Client: The target is a thiol-disulfide isomerase from Candidatus Kinetoplastibacterium, possibly only one domain of it. Its sequence is: MILTPDKKIELLKNNDNSFLIACLCAEWCGICREYKSKFHELSEKMTEHYFYWIDVEENIDLINDEDITDFPTILIQNRRKIFFLGPVNTNINRLIKIIGNINLNDQNISTNIPNIWEKLEKN
The binder is an antibody Fv, and the starting heavy and light chains are: VH: EVQLVESGGGLMRPGGSLKLSCAASGFTFSKSAMSWVRQTPEKRLEWVAYIFGRSGDAYYADTEKGRFTISRDNAKNTLYLQLSSLKIEDTAMYYCVRVLLKKGLFKYWGQGTSVTVSS VL: DIKMTQSPSSMYASLGERVTFTCKASQDVKLLVSWFQQRPGKSPKTLIYRNTRLADGVPSRFSGSGSGQDYSLTISSLEYEDMGVYFCLQIGDDPQTFGGGTKLELK

In silico complex, binder last:
């Protein structure tokens, strides 16, 4: 399910097996505009997960400049830990494989990025 | 201090090839998007290409039509622009630029290297 | 390709004057406009990004405004070091395109 500002309350109903899958991108980037439709289509197929499109300029305090190296960049988390943070190519099958390989026992990824789950709940 | 030093420019005839280099220091090169921008003798600025930090995916202005290749060597902190099938219209000062990707900001510019194409 | 039109090609102003540069896009560029200064013999320097945001180290006398197709850069009080050529850039659509520039000279 794709998240919008109007759907942020739905995150409160999640269990540990439902992930927040965020795509960090910028509207100025043509690759981001191309990937957005693929990301949205995937969100309609993987309804057990929450997909969130984040324009990094609209959320400038969310992520330090040096933590974004490429577009698209994917962040996957539950309420407790971050399972993936890194660039992906525009082939949506890469993201599908990443999601399918998540192990809930994996170690949390250390990052300067604030907990996006908490940020969405506060708004 | 961010430093970007371009080199490899010169005088060329039409149809020739040339490889420009940009040595980078003062930042984590492998995490930074980079770009080439050129300035014609008429002082017009033209975006040429950009390249992402980790993926190395590259994007080009339409006028290049496969004649130019941007690349990077993250181990050497060096950005490249391969110019092929040179035309007189490619005469310009070529600038290496560090782009702050989050902002789409062409923040740091080198001093440029000059390419002249004449018959 | 989006065409960015800057006119006039040059202008004259006195120290302390308010100076405004204009840039017109051939279509809506959704506020994704940057402004650059190039002093004689120097590389371009970014002043403003995303229409209104001041780049680090740029004096507060510079500001940007506009929307849709019409954008402006303003120097609130001209200083001697502000002489040079000013360029706009749109990044709202590919390929990214610059305006032709406006040269600012001291009266």
């Amino acid at each position: 399910m794709i998240l919008t500002p109007d759907k942020k309350i739905e995150l409160l109903k999640n269990n540990d097996n439902s992930f927040l899958i965020a795509c960090l991108c910028a509207e100025w980037c043509g690759i981001c505009r191309e990937y957005k439709s693929k990301f949205h289509e995937l969100s309609e197929k993987m309804t057990e997960h929450y997909f969130y499109w984040i324009d990094v300029e609209e959320n400038i305090d969310l992520i330090n400049d040096e933590d974004i190296t490429d577009f698209p960049t994917i962040l996957i988390q539950n309420r407790r830990k971050i399972f993936f943070l890194g660039p992906v190519n525009t082939n949506i099958n890469r993201l599908i494989k990443i999601i399918g390989n998540i192990n809930l026992n994996d170690q949390n990824i250390s990052t300067n990025i604030p907990n996006i789950w908490e940020k969405l709940e506060k708004n | 201090e961010v430093q970007l030093v371009e080199s490899g420019g010169g005088l060329m005839r039409p149809g020739g090839s040339l490889k420009l280099s940009c040595a980078a220091s003062g930042f984590t090169f492998s995490k930074s998007a980079m770009s080439w921008v050129r300035q014609t003798p008429e002082k017009r600025l033209e975006w040429v290409a950009y390249i992402f930090g980790r993926s190395g995916d590259a994007y080009y202005a339409d006028t290049e039509k496969g004649r130019f290749t941007i690349s990077r060597d993250n181990a050497k902190n060096t950005l490249y622009l391969q110019l092929s099938s040179l035309k007189i219209e490619d005469t310009a000062m070529y600038y290496c630029v560090r782009v702050l990707l989050k902002k789409g900001l062409f923040k740091y510019w080198g001093q440029g290297t000059s390419v002249t194409v004449s018959s | 390709d989006i065409k960015m039109t800057q006119s006039p090609s040059s202008m004259y102003a006195s120290l302390g004057e308010r100076v405004t540069f204009t840039c017109k896009a051939s279509q809506d560029v959704k506020l994704l406009v940057s402004w650059f200064q190039q002093r004689p013999g120097k590389s371009p320097k970014t002043l403003i990004y995303r229409n209104t945001r001041l780049a680090d180290g740029v004096p507060s006398r510079f500001s940007g405004s506009g929307s849709g197709q019409d954008y402006s850069l303003t120097i609130s009080s001209l200083e001697y070091e502000d002489m040079g050529v000013y360029f706009c850039l749109q990044i709202g659509d590919d390929p990214q395109t610059f305006g032709g520039g406006t040269k600012l000279e001291l009266k």
Where on the target does it sit?

Consultant: Around W28 and the neighboring C29-G30-I31-C32, the CXXC motif typical of this enzyme family. The site continues through E57, D65 and E66, the loop from I68 to P72, and the stretch from P87 to T90. It mixes greasy surface (W28, I31, F71, P87) with many acids and one prominent base, R33. I mark binder residues H: or L:, and unmarked residues are the target's. Numbering runs straight along each chain, so it won't match antibody schemes. Both the structures and the binding outcomes here are computed estimates; no experiment has tested them.

Client: Start with H:K102R, in CDR-H3. The lysine lies against V56 and I60, hydrogen-bonds through its side chain to the backbones of I60 and I63, and forms a salt bridge with D65. What is the binding consequence?

Consultant: Improvement, by prediction, so H:K102R joins the parent. The arginine keeps the D65 salt bridge, bonds to the backbones of V56 and I63, and also touches E57 and I68. Probably the larger side chain, with the same positive charge, simply reaches more of this acidic pocket.

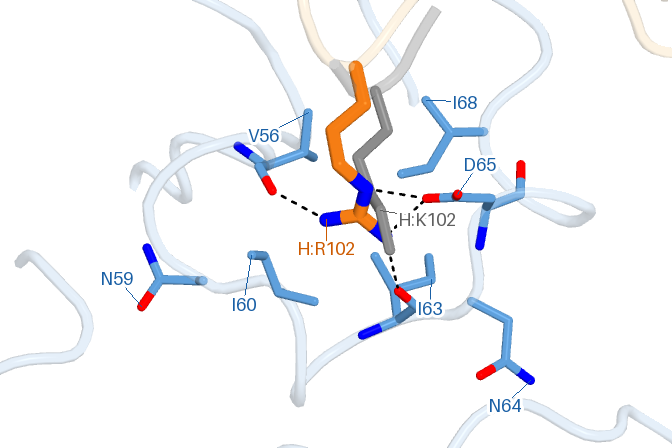
H:K102R, with the old side chain in gray, the new one in orange and target residues, including V56, I60, I63 and D65, in blue. The close-ups each come from a single predicted structure, whose polar contacts are dashed; the text counts only contacts that most of the models share.

Client: Same position, now H:R102I. That takes away the arginine with its D65 salt bridge and backbone bonds. Could it give the binder a tighter hold?

Consultant: No, a much looser hold is predicted, and the parent stays. The model no longer settles on a reliable placement, so there are no new contacts to read. Isoleucine is greasy and uncharged, so it likely cannot replace the arginine's pairing with D65.

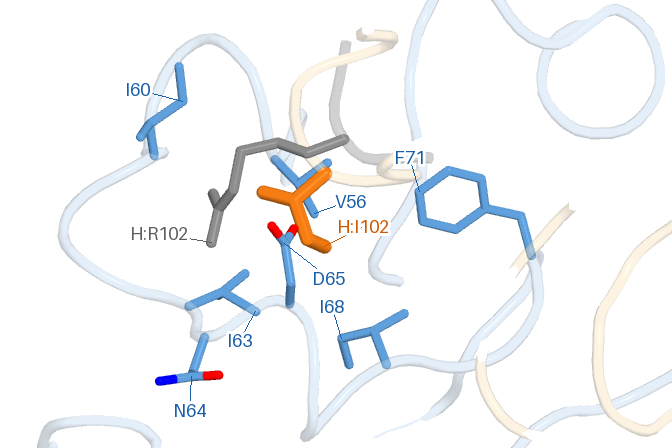
H:R102I, drawn with V56, I60, I63, D65, I68 and F71 of the target.

Client: Next is H:G104Y, also in CDR-H3. The glycine only grazes W28. Rank the variant against the parent.

Consultant: The parent is predicted to bind far more strongly, and it stays. The variant's placement is again unreliable. A bulky ring where there was no side chain may not fit the space, though the glycine's faint contact can't confirm that.

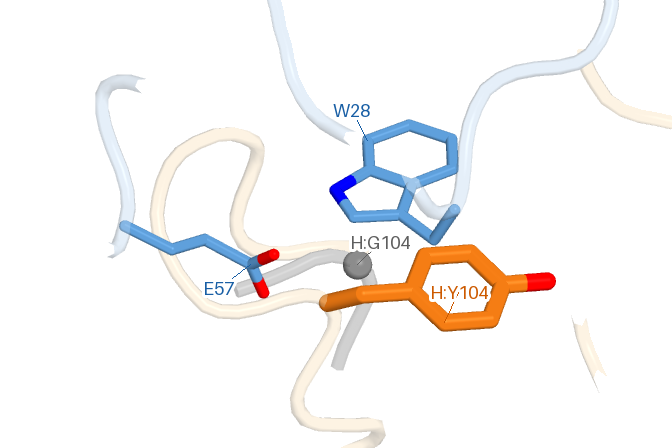
H:G104Y, drawn with W28 and E57 of the target.

Client: H:S55P, in CDR-H2. The serine hydrogen-bonds to D70 through both backbone and side chain, and it touches P87. Is this something I'd regret ordering, binding-wise?

Consultant: Probably; binding is predicted to get much worse, so the parent is unchanged. No dependable placement emerges. Proline has no hydroxyl and is more rigid, which probably costs the loop its grip on D70.

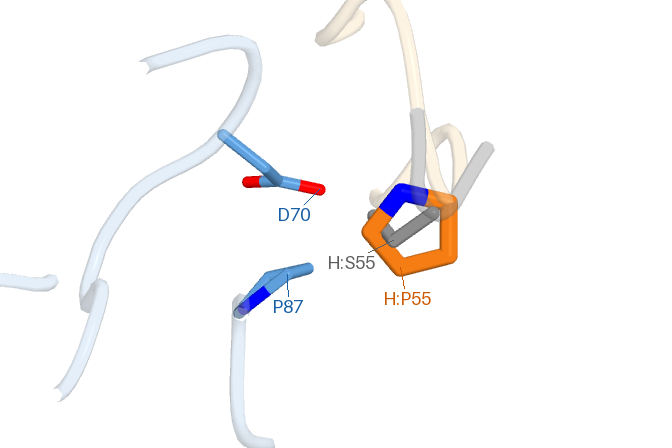
H:S55P, drawn with D70 and P87 of the target.

Client: Now a pair, H:G53S+L:R50T. H:G53 in CDR-H2 shares a backbone-to-backbone hydrogen bond with T69. L:R50 in CDR-L2 lies along E57 and forms salt bridges with E57 and E58. The consequence?

Consultant: Decline, and a large one by prediction; the parent stays. The model finds no trustworthy placement. L:R50T removes a positive charge facing two acids, which could well hurt, but the trial can't divide the blame between the two substitutions.

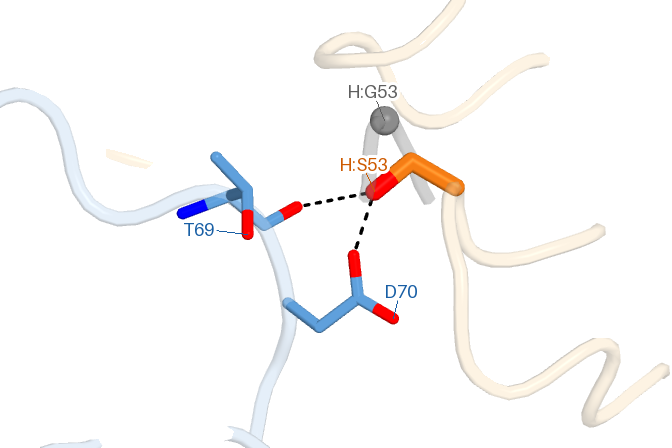
H:G53S, one of this trial's two substitutions, drawn with T69 and D70 of the target.

Client: H:R54N, in CDR-H2. The arginine makes a backbone hydrogen bond to D70, and its side chain lies on P87. Could asparagine tighten the hold?

Consultant: No, the hold is predicted to be looser, and the parent stays. The backbone bond to D70 survives, but the P87 contact goes, as do H:S55 against P87 and H:K31 against E66. The shorter, polar side chain likely covers less of the proline.

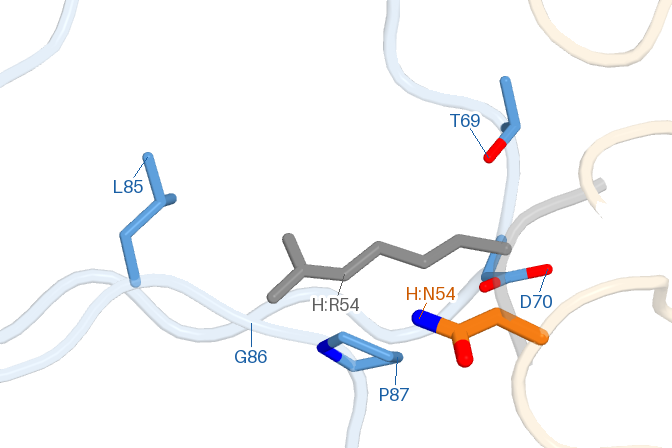
H:R54N, drawn with T69, D70, L85, G86 and P87 of the target.

Client: H:Y59F, also in CDR-H2. The tyrosine's ring rests on I31. Which binds more strongly, variant or parent?

Consultant: The parent, by prediction, so it stays. Phenylalanine still covers I31, while contacts elsewhere drop out: H:K31 with E66, H:S55 with P87 and H:R102 with I60. The only thing removed is a hydroxyl, and no listed contact shows what it was doing, so the cause stays open.

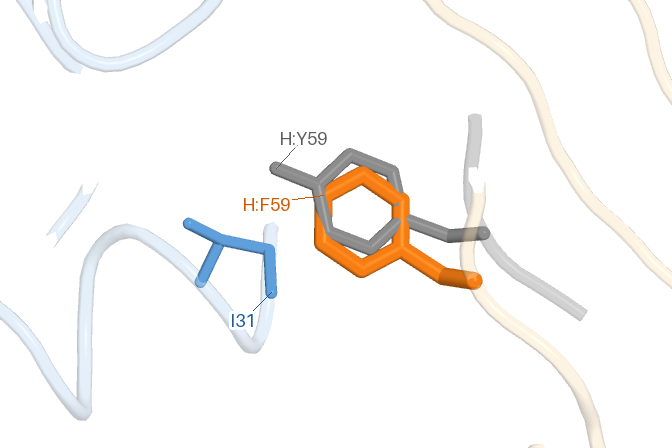
H:Y59F, drawn with I31 of the target.

Client: H:Y50V, in CDR-H2 as well. The tyrosine makes only slight contact with I31. Would I regret it?

Consultant: Probably; the prediction is a much weaker binder, and the parent stands. The placement is unreliable too. Valine gives up a large aromatic ring, but so slight a contact doesn't explain so large a loss.

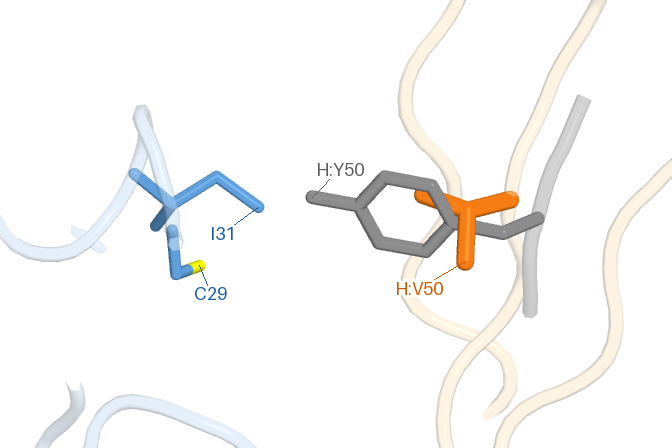
H:Y50V, drawn with C29 and I31 of the target.

Client: Position 54 once more, with H:R54S. The parent's arginine still has its backbone bond to D70 and its contact with P87. One word?

Consultant: Decline, as predicted; the parent stays. Serine keeps the backbone bond but does not touch P87. H:S55 also leaves P87, H:K31 leaves E66 and H:R102 leaves I60. A small polar side chain probably has too little surface for this spot.

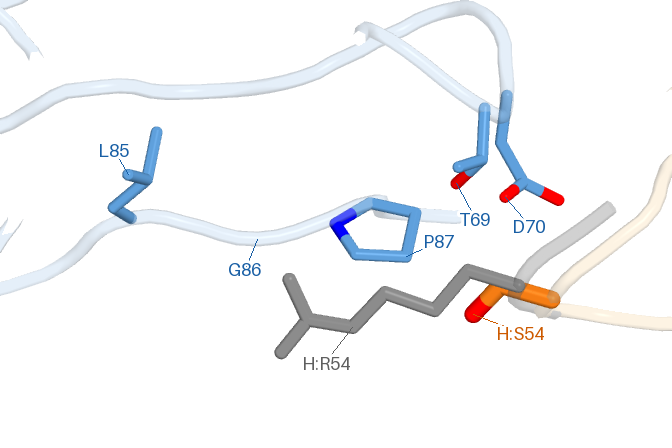
H:R54S, drawn with T69, D70, L85, G86 and P87 of the target.

Client: Another pair, H:R54H+L:G92Q. H:R54 is as before, and L:G92 in CDR-L3 makes a backbone hydrogen bond to R33. Could the two together hold tighter?

Consultant: No, a looser hold is predicted, and neither is carried forward. Both backbone bonds persist, and H:R102 now touches D65. Against that, histidine misses P87, and so does H:S55. The lost P87 contact is a plausible reason, but the trial doesn't separate the two changes.

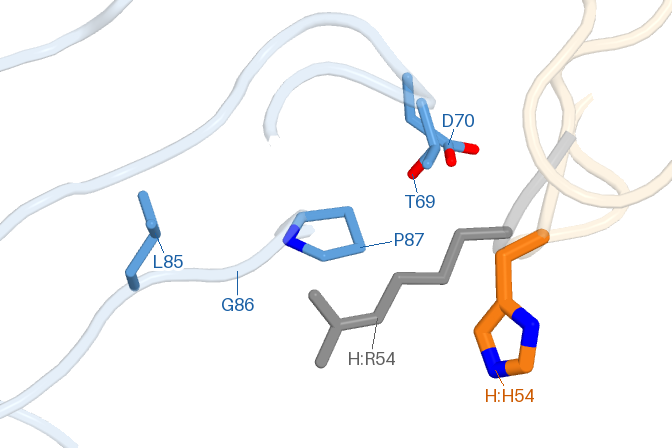
H:R54H, one of this trial's two substitutions, drawn with T69, D70, L85, G86 and P87 of the target.

Client: H:D57N, in CDR-H2. The aspartate has no steady contact with the target. How does the variant rank?

Consultant: The variant is predicted to be stronger, so H:D57N joins H:K102R in the parent. The asparagine just brushes V88 and N89. L:D94 gains a salt bridge with R33, while H:K31 loses E66 and L:G92 loses its bond to R33. Removing a negative charge may ease repulsion from this acid-rich site, though the direct contacts are too faint to prove it.

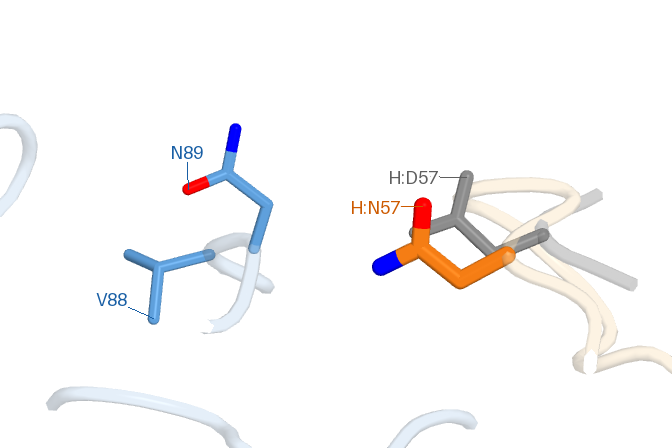
H:D57N, drawn with V88 and N89 of the target.

Client: H:R54Y. In this parent the arginine's one steady contact is its backbone bond to D70. Is tyrosine one to regret?

Consultant: Probably; binding is predicted to get worse, and the parent stays. The ring lies on T69 and the D70 bond holds. L:R53 also picks up E57 and E58. But H:G53 loses its backbone bond to T69, H:S55 loses P87 and H:R102 loses I68. The ring's new contact apparently doesn't repay those losses.

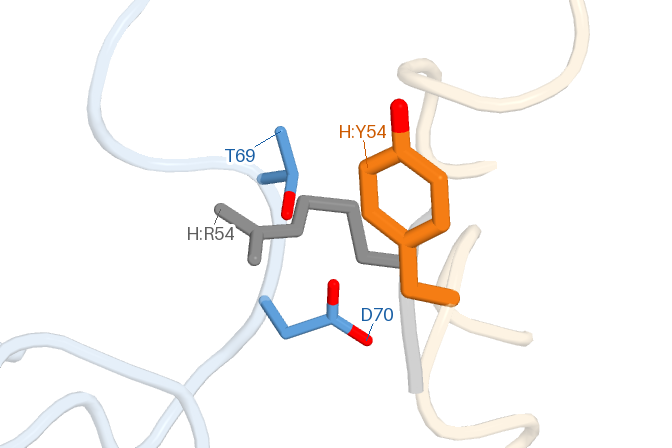
H:R54Y, drawn with T69 and D70 of the target.

Client: H:F52G, in CDR-H2. The phenylalanine covers I31, D70 and F71. A verdict on the consequence?

Consultant: Decline, by prediction; the parent stays. Glycine scarcely meets D70. There are gains nearby: H:G53 makes a backbone bond to D70, and the H:N57 side chain bonds to the backbones of F71 and V88. They seem not to replace the greasy aromatic surface lost over I31 and F71.

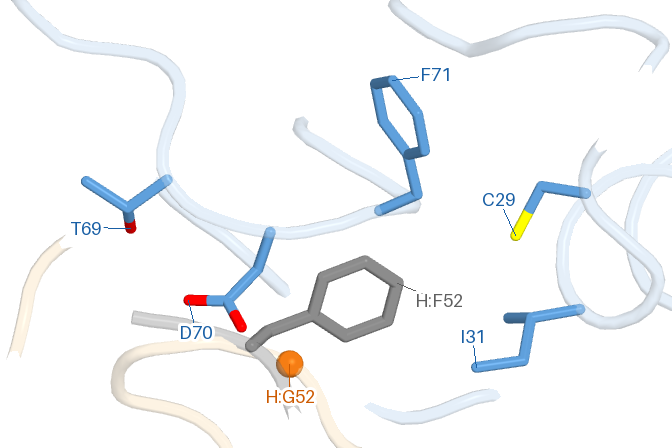
H:F52G, drawn with C29, I31, T69, D70 and F71 of the target.

Client: L:G92L, in CDR-L3. The glycine barely meets R33 in this parent. A tighter hold?

Consultant: No, the hold is predicted to stay about the same, and the parent is kept. The leucine's backbone bonds to R33, but L:D94 loses its salt bridge with that same residue. One contact may simply offset the other.

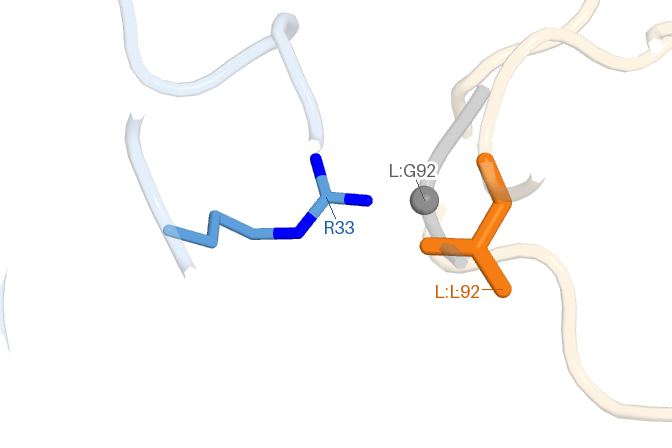
L:G92L, drawn with R33 of the target.

Client: A pair across both chains, H:R54L+L:L32R. H:R54 has its backbone bond to D70, and L:L32 in CDR-L1 lies against W28. Rank it against the parent.

Consultant: The variant is predicted to be far stronger, and both substitutions enter the parent. H:L54 keeps the D70 bond and covers P87. L:R32 stays on W28 and adds a salt bridge with E57. The binder also shifts: H:F52 reaches T69, and H:N57 touches I31 and bonds to the backbone of F71, while H:K31 and H:G53 let go of T69 and H:S55 leaves P87. Grease on proline and a positive charge beside an acid both make sense, but nothing here shows which matters more.

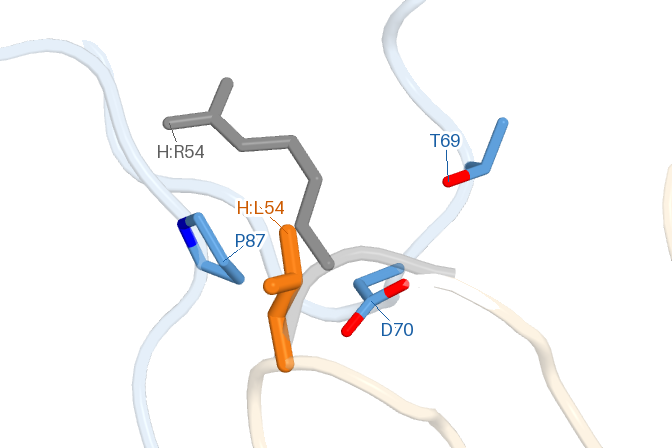
H:R54L, one of this trial's two substitutions, drawn with T69, D70 and P87 of the target.

Client: H:L101N, in CDR-H3. The leucine rests on W28. Would I regret this one?

Consultant: Probably; binding is predicted to be much worse, and the parent stays. The asparagine makes a backbone bond to W28, a side-chain bond to the backbone of T69 and contact with F71, and H:Y50 moves onto W28. Still, a polar side chain likely makes a poor substitute for leucine against that greasy ring.

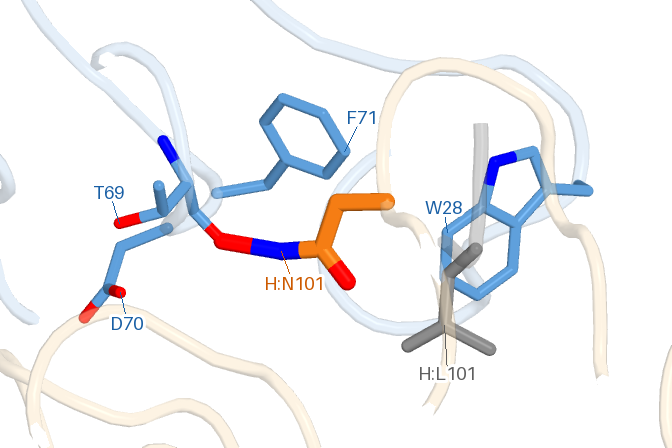
H:L101N, with the old binder laid onto the new pose and W28, T69, D70 and F71 of the target drawn.

Client: So which design is best overall?

Consultant: The parent carrying H:K102R, H:D57N, H:R54L and L:L32R, predicted to bind far more strongly than the start. Its sequences are: VH: EVQLVESGGGLMRPGGSLKLSCAASGFTFSKSAMSWVRQTPEKRLEWVAYIFGLSGNAYYADTEKGRFTISRDNAKNTLYLQLSSLKIEDTAMYYCVRVLLRKGLFKYWGQGTSVTVSS VL: DIKMTQSPSSMYASLGERVTFTCKASQDVKLRVSWFQQRPGKSPKTLIYRNTRLADGVPSRFSGSGSGQDYSLTISSLEYEDMGVYFCLQIGDDPQTFGGGTKLELK

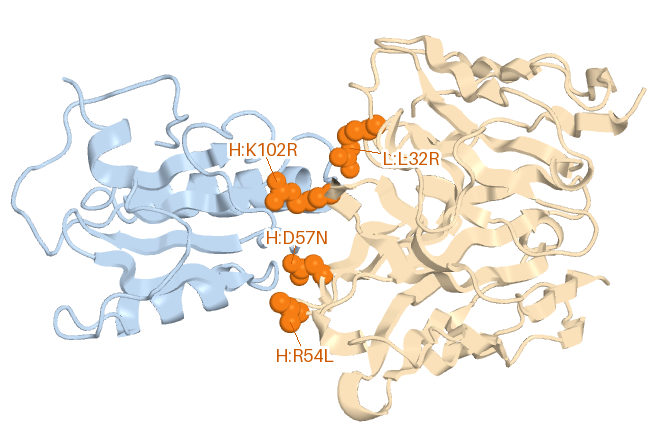
The whole final complex, with the target in pale blue, the binder in pale orange and the side chains that differ from the start as orange spheres.

Client: What does this target want from a binder?

Consultant: The predictions favor greasy or aromatic side chains over its greasy patches. H:L101 belongs on W28, and asparagine there costs a lot. H:F52 covers I31, T69 and F71, and glycine is worse. H:Y59 and H:Y50 also meet I31; both are best left as tyrosine, though the contacts don't fully say why.

They favor positive charge near the acids. At H:102, arginine beats lysine and isoleucine fails; in the final model it pairs with E57 and bonds to the backbones of D65 and I68. L:R32 pairs with E57 too, and L:K30 with E27. Around R33 the need reverses, and L:D93 and L:D94 supply the negative charge.

At H:54, asparagine, serine and tyrosine each lose to arginine, and histidine does too in a paired trial. Leucine, which covers P87, appears only in the winning pair, so its own share is unknown. At H:57, asparagine is preferred to aspartate, and its side chain finally bonds to the backbones of F71 and V88.

What to avoid: proline at H:S55, which holds D70, and a bulky ring at H:G104. Treat H:G53 and L:R50 with caution, since they were only changed together. L:G92 looks tolerant, as leucine there changes little.